Student: The target is an HTH TetR-type domain-containing protein from Bacillales: MSPREDQQSRKQHILEAAAVLFAERGYYKTTTADVARAVGVTQPYVFHFFKSKEELYLAVLEQASKQIYYAFESVEARPEELKESLGLAFAKLLETHRNEILLVMMSYAIPEPAVREFTRQCFDVVYDRLKARFEQAGFPNPGNEASAFIGTGLVISLSESVGLSKLLPWC

The starting nanobody is: EVQLVESGGGLVQAGGSLRLFCAASGFSFLFRQAAWLRQAPGKRREWVALIKPNGSTNYADSVKDRFTISRDNAKNTVSLQMNSLKPEDTAIYFCARVMLGRPTLWGQGTQVTVSS

This is the structural model for those sequences.
């Protein structure tokens, strides 16, 4: 394995460890030193890849947001099945990438300007794509459908975060 | 690593066209604002064009209707189509990632020279 491929693998390990720690301890209590310790590297080594905790956090959010975006984009469904198929795609991501997905869904609670701007851009892009999907499928109020769909994702994320399954409308 | 690389600069006669490209690595333009800025010899760096993730754009008055910024999410690139070029457009053109109205990452720049 080349030195370049080893660096790329280590960058990904840092991202994975960061996602776990940010999800367990929150943004403010997590330090780059904690992440370095979890991976078994030095804090300066983490700074080689991510110039700040904020950049590391945004990188975690970006990776998860891309997974959500492309999971929805790859859904092929008839109009009457579209909402359920999109919901299953999200649920599968939450099952396989729990910490990262929950971080994205709860990122609105971080009062840092850069995080809020990134979160705004993520939800803006996803909302517009969902609205377009519902419009193309013939839904009479595609904007309301997009808002309601995102709202359901938030309820699912809350239920998962606190272990309160009765919030889920199908349980 | 995290970087921006510009290409497509060169020498062109006034009235001609060029297309600049900016490739991102280490991050995605999918959720990031991107911009082109330029710096002529002895001048301050100035904004040329901005594109938001939702596709909305903003242009400097001096290039409006001649330049078009666009994005290609599949290739993770941002481009600048420059038409009806004038000698005043001669500059080093820089691609930037933008956060909170400010560049947070720069490319090395690509030289555009417009001869009369």
């Amino acid at each position: 394995m080349s030195p370049r491929e080893d660096q790329q693998s280590r960058k990904q390990h840092i991202l994975e460890a960061a996602a776990v720690l940010f999800a367990e301890r929150g943004y403010y209590k997590t330090t780059t030193a904690d992440v370095a310790r979890a991976v078994g590297v030095t804090q300066p080594y983490v700074f080689h890849f991510f110039k700040s905790k904020e950049e590391l956090y945004l990188a975690v959010l970006e990776q998860a947001s891309k997974q959500i975006y492309y999971a929805f984009e790859s859904v092929e469904a008839r109009p009457e099945e579209l909402k359920e198929s999109l919901g299953l795609a999200f649920a599968k991501l939450l099952e396989t990438h729990r910490n990262e997905i929950l971080l994205v869904m709860m990122s609105y609670a971080i009062p840092e300007p850069a995080v809020r701007e990134f979160t705004r851009q993520c939800f803006d892009v996803v909302y517009d794509r969902l609205k377009a999907r519902f419009e193309q499928a013939g839904f009479p109020n595609p904007g309301n459908e997009a808002s309601a769909f995102i709202g359901t994702g938030l309820v699912i994320s809350l239920s998962e975060s606190v272990g309160l399954s009765k919030l889920l409308p199908w349980c | 690593e995290v970087q921006l690389v510009e290409s497509g600069g060169g020498l062109v006669q006034a009235g001609g066209s060029l297309r600049l490209f900016c490739a991102a690595s280490g991050f995605s333009f999918l959720f990031r604002q991107a911009a082109w800025l330029r710096q002529a010899p002895g001048k301050r760096r100035e904004w040329v064009a901005l594109i938001k993730p939702n596709g909305s754009t903003n242009y400097a008055d001096s290039v409006k209707d001649r330049f078009t910024i666009s994005r290609d999410n599949a290739k993770n690139t941002v481009s600048l189509q420059m038409n009806s070029l004038k000698p005043e457009d001669t500059a080093i053109y820089f691609c930037a990632r933008v956060m909170l109205g400010r560049p947070t990452l720069w490319g090395q720049g690509t030289q555009v020279t417009v001869s009369s």

How does it sit?

Tutor: Structures and outcomes here all come from computation, not experiment. Numbering runs sequentially along each chain. The binder lies against target helices. In CDR1, F31 nestles among target S65, K66, F118, C122 and V125, L30 meets target K66, Y69 and Y70, and R32 forms a salt bridge with target E62. In CDR2, N54 hydrogen-bonds to target D124. In CDR3, R97 pairs with target E55, while M99 and L100 cover target A114 and E117.

Student: Were the binder to carry Q33N, how would it fare?

Tutor: Likely better than the start, so it becomes the running best. In CDR1, Q33 only grazes target E117 and Q121, whereas N33 hydrogen-bonds to Q121. The shorter side chain probably positions its amide better.

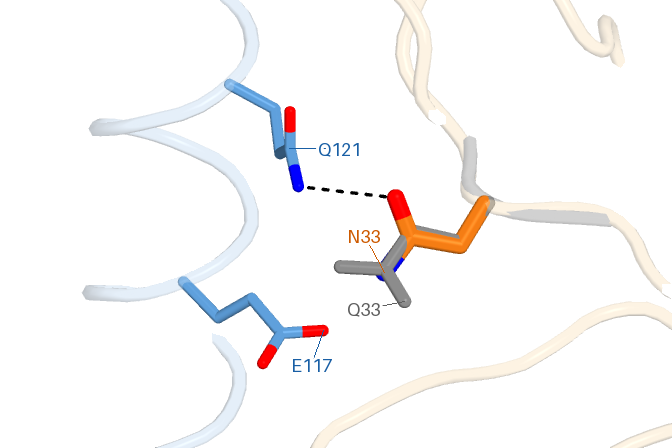
Q33N beside target E117 and Q121, with the old side chain gray, the new one orange and target residues blue. Here and below, any dashes link polar atoms that lie close in one sampled model; the text follows the consensus of the predictions, so the two can differ.

Student: True or false: S28E, L30M, M99S and L100F together would impair recognition.

Tutor: True, predicted recognition suffers greatly. No reliable pose emerges to replace the old one, where binder S28 meets target E62 and K66, L30 meets target Y69 and Y70, and M99 and L100 cover the patch around target A114. No single substitution can be blamed.

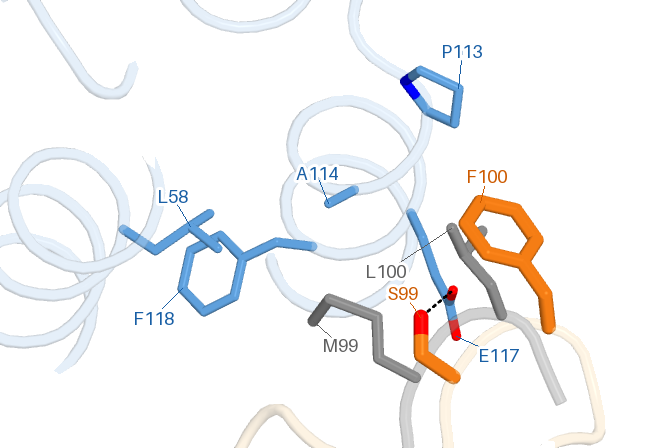
L100F and M99S with target L58, P113, A114, E117 and F118.

Student: Compared with the running best, does R102K with T104D improve binding?

Tutor: Yes, predicted binding improves, and both carry forward. Neither CDR3 position holds a steady target contact before or after, so contacts don't explain the gain.

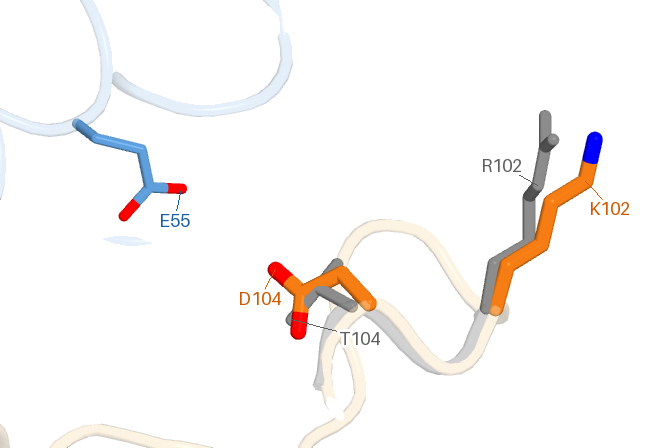
T104D and R102K with target E55.

Student: How would you characterise the impact of S28T with L100F on the bound state?

Tutor: The modelled bound state is greatly destabilised. Binder T28 keeps the backbone hydrogen bond to target E62 but leans on E62 instead of K66. Binder F100 covers the same patch as leucine but loses the backbone bond to target E117. Although binder P53 gains contact with target V125, polar links to target K11, D124 and E55 vanish, suggesting the binder shifts.

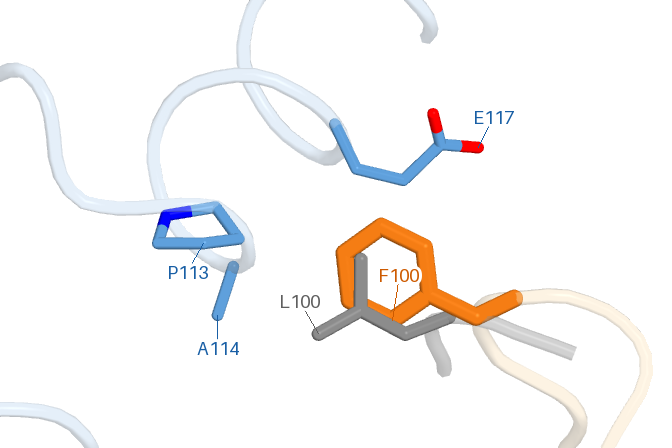
L100F with target P113, A114 and E117.

Student: R32W, P53A, S56K and N58E: good idea or bad for binding?

Tutor: Good idea: predicted affinity rises, and all join the running best. Binder W32 replaces the salt bridge to target E62 with a hydrogen bond and stays against target F118, plausibly suiting an indole's NH and aromatic face. In CDR2, A53 eases off target Q121, while K56 and E58 make no lasting contact. Binder F31, N54 and M99 gain interactions with target Q121, D124 and F118 respectively, though binder R97 loses its salt bridge. Credit belongs to the set.

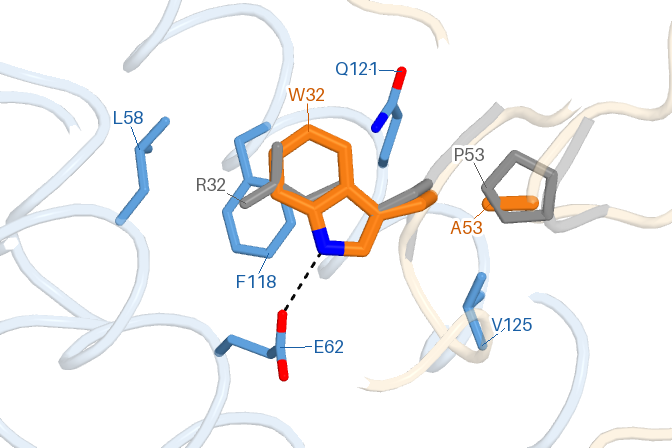
R32W and P53A with target L58, E62, F118, Q121 and V125.

Student: How would N54Y fare against the running best?

Tutor: Likely far worse. Tyrosine still touches target D124 but loses asparagine's hydrogen bond, and binder S28 leaves target K66. A short donor seems to suit that carboxylate.

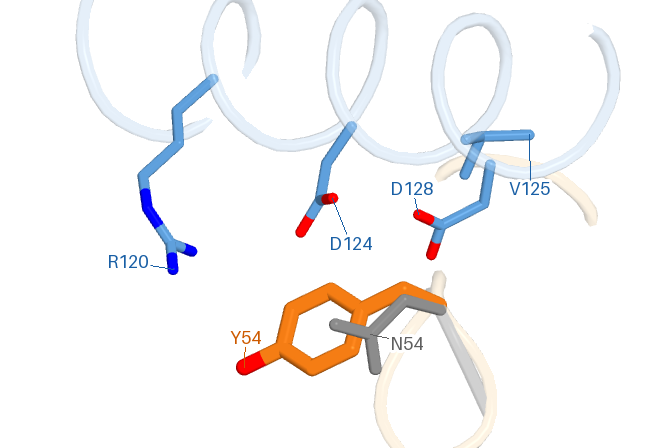
N54Y with target R120, D124, V125 and D128.

Student: True or false: F31M with A53W would impair recognition.

Tutor: True, severely, and the prediction finds no dependable pose. Binder F31 otherwise fills the pocket around target F118, while A53 skims target Q121 and V125. Losing the ring, adding bulk at 53, or both could be responsible.

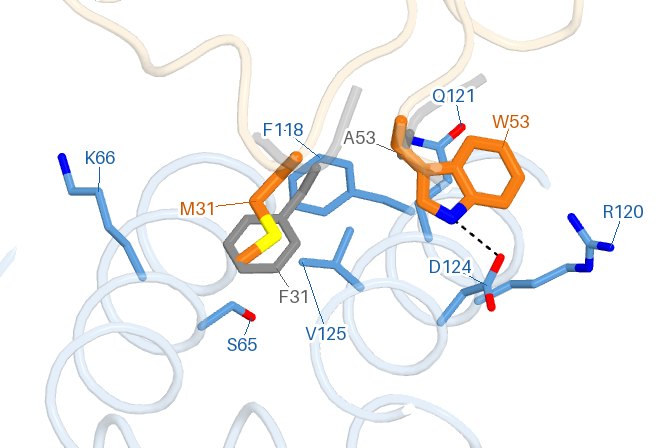
F31M and A53W with target S65, K66, F118, Q121 and V125.

Student: Does the L100T version bind better than the running best?

Tutor: No, predicted binding declines sharply. Leucine spans target P113, A114 and E117, with a backbone bond to E117; threonine retains only P113. It is probably too short and polar to cover this patch.

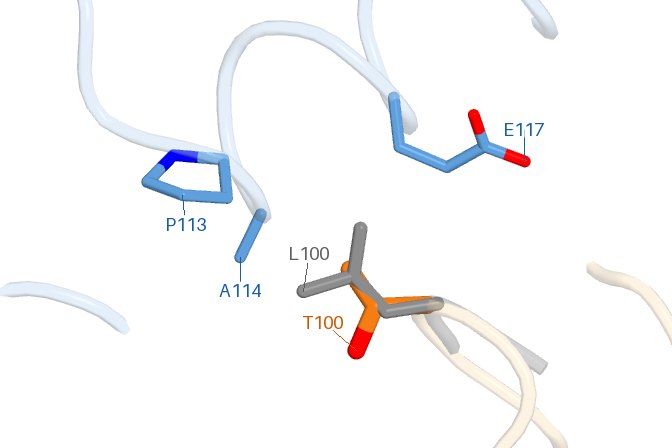
L100T with target P113, A114 and E117.

Student: What does L30V do to the bound state?

Tutor: It is predicted to destabilise it. Leucine reaches target Y69 and Y70, valine only Y69. Binder F31 picks up contact with that same tyrosine, apparently without making up for the shorter reach.

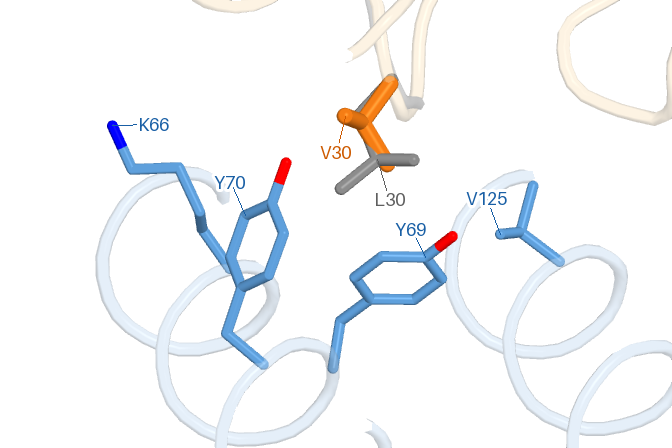
L30V with target K66, Y69, Y70 and V125.

Student: F31L: good idea or bad?

Tutor: Bad idea; expected binding drops steeply. Leucine keeps phenylalanine's contacts and adds target E62, so the contacts alone don't explain it. Perhaps a flat ring fills the pocket more snugly.

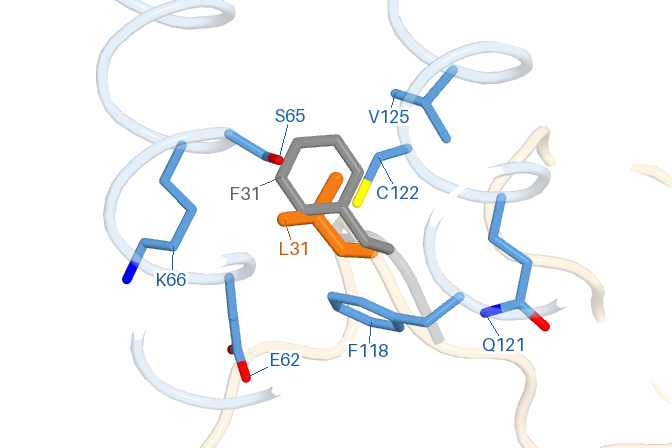
F31L with target E62, S65, K66, F118, Q121, C122 and V125.

Student: Were the binder to carry V98I, how would it fare?

Tutor: Likely on par with the running best, which keeps valine. This CDR3 residue goes from brushing target E117 to no steady contact, so little seems at stake.

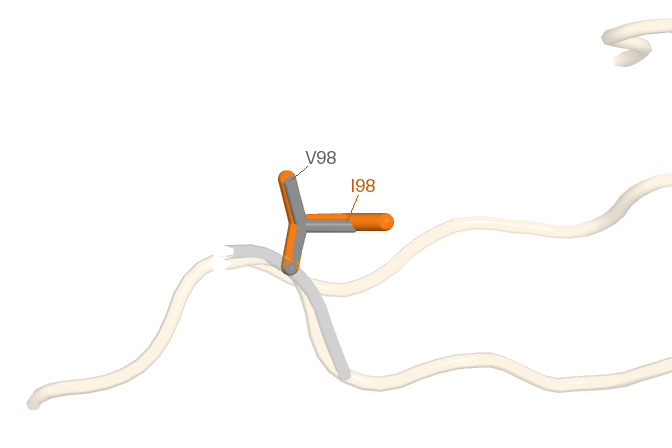
V98I, with no target residue close enough to draw.

Student: True or false: F31Q would impair recognition.

Tutor: True, computed recognition is much poorer. Glutamine hydrogen-bonds to target S65 and still meets F118 and C122, but gives up K66 and V125. Binder S28 also leaves target K66, and binder L100 loses its backbone bond. A polar bond seems a poor trade for the ring's hydrophobic bulk.

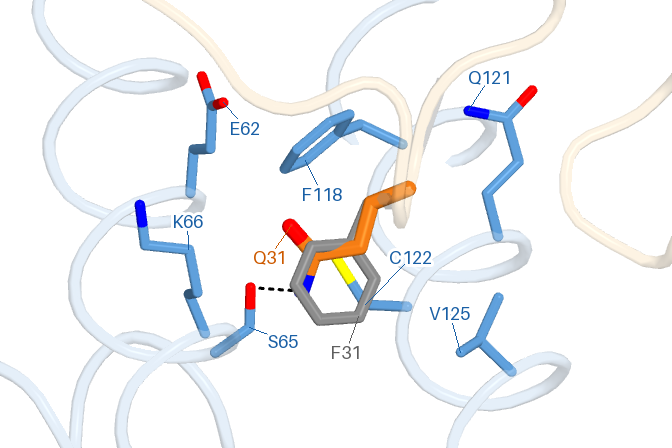
F31Q with target S65, K66, F118, C122 and V125.

Student: Compared with the running best, does G101F improve binding?

Tutor: No, modelled binding declines. This CDR3 glycine grazes target E117, while phenylalanine finds no steady partner. Neighbouring L100 loses its backbone bond to target E117, so glycine may permit the loop shape that bond needs.

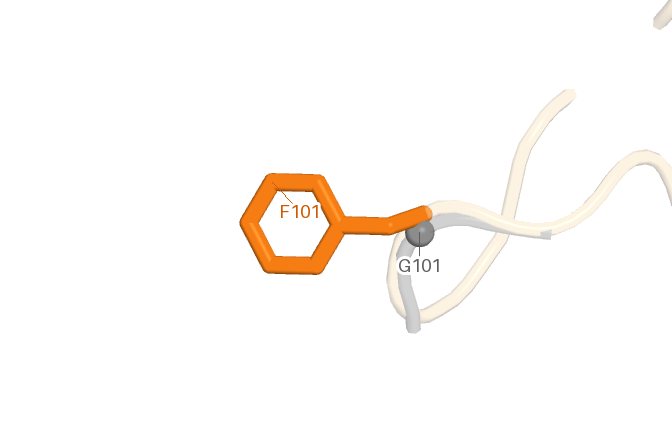
G101F, with no target residue close enough to draw.

Student: How do G26E, N33R, A53V and N54Q together affect the bound state?

Tutor: It is strongly destabilised in the prediction. In CDR1, E26 swaps a backbone bond to target K11 for a salt bridge, and in CDR2, V53 settles against target Q121 and V125. But binder R33 and Q54 lose the hydrogen bonds to target Q121 and D124. Those losses may outweigh the gains, though no substitution is isolated.

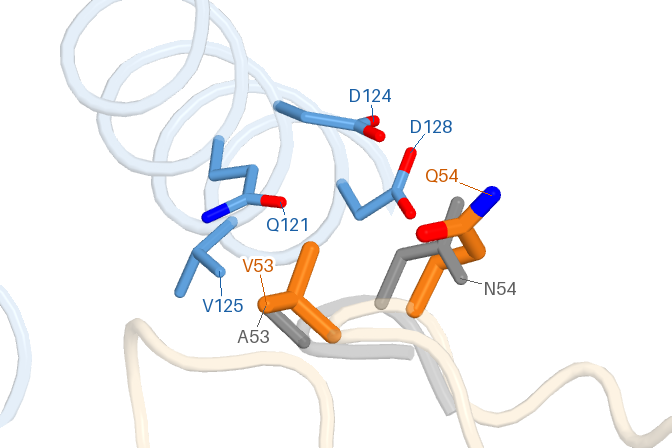
N54Q and A53V with target Q121, D124, V125 and D128.

Student: A53L with M99V: good idea or bad?

Tutor: Bad idea; predicted binding falls heavily, leaving no trustworthy pose. Binder M99 otherwise reaches target A114, E117 and F118. Valine may fall short there, or leucine at 53 may crowd target Q121 and V125.

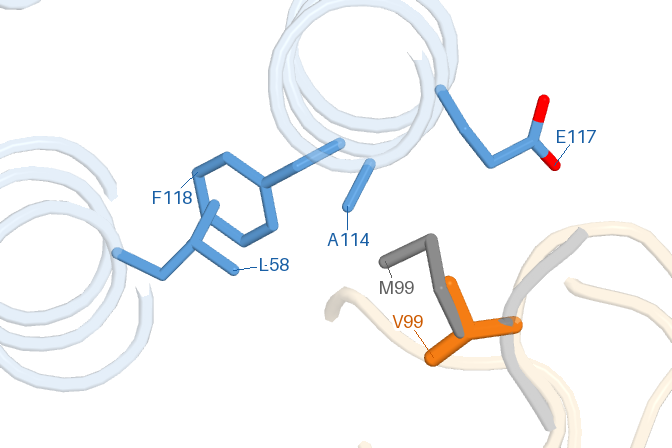
M99V with target L58, A114, E117 and F118.

Student: How would L30M with L100Y fare against the running best?

Tutor: Likely far worse, without a credible pose. The binder's leucines lie against target Y69 and Y70, and P113, A114 and E117, respectively. Their shape may matter, but the effects can't be separated.

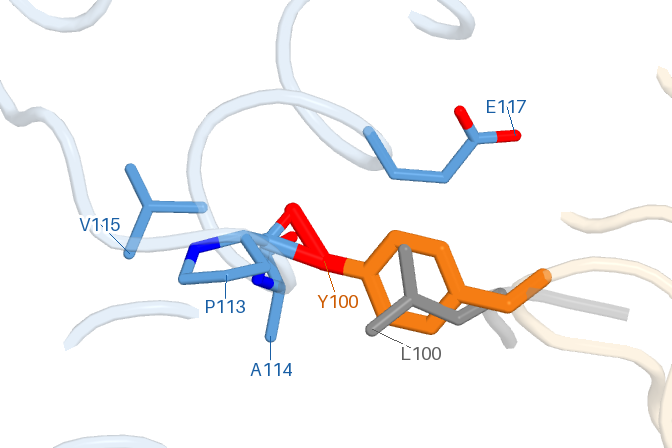
L100Y with target P113, A114, V115 and E117.

Student: Which design is best overall?

Tutor: The one carrying R32W, Q33N, P53A, S56K, N58E, R102K and T104D. It is predicted to bind far better than the start, with a confidently modelled interface: EVQLVESGGGLVQAGGSLRLFCAASGFSFLFWNAAWLRQAPGKRREWVALIKANGKTEYADSVKDRFTISRDNAKNTVSLQMNSLKPEDTAIYFCARVMLGKPDLWGQGTQVTVSS

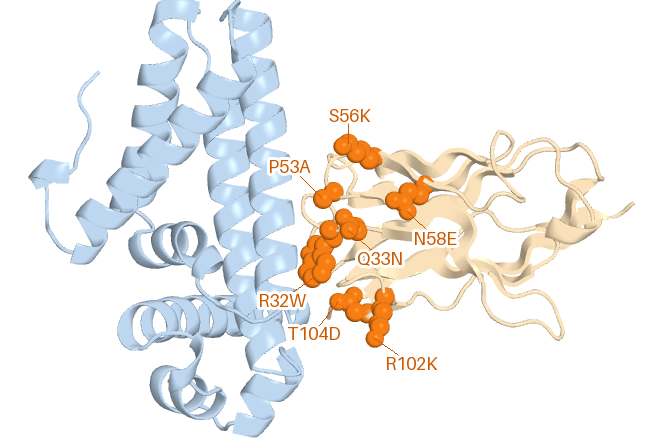
The final complex, target pale blue and binder pale orange, with side chains that differ from the start as orange spheres.

Student: What does this target want from a binder?

Tutor: The predictions favor closely fitted hydrophobic side chains: binder F31 in the pocket around target F118, C122 and V125, leucine at 30 against target Y69 and Y70, and binder M99 and L100 over the patch around target A114. Around these, they favor asparagines at binder 33 and 54, hydrogen-bonding to target Q121 and D124. Binder W32 beside target E62 and F118 fits too, though its support comes only from a combined trial.

They disfavor replacing the binder's ring at 31, shortening 30 or 100, and putting bulky aromatics at 54 or 101. Combinations with aromatics at 100 also fare badly, and a new hydrogen bond or salt bridge need not repay a disturbed fit.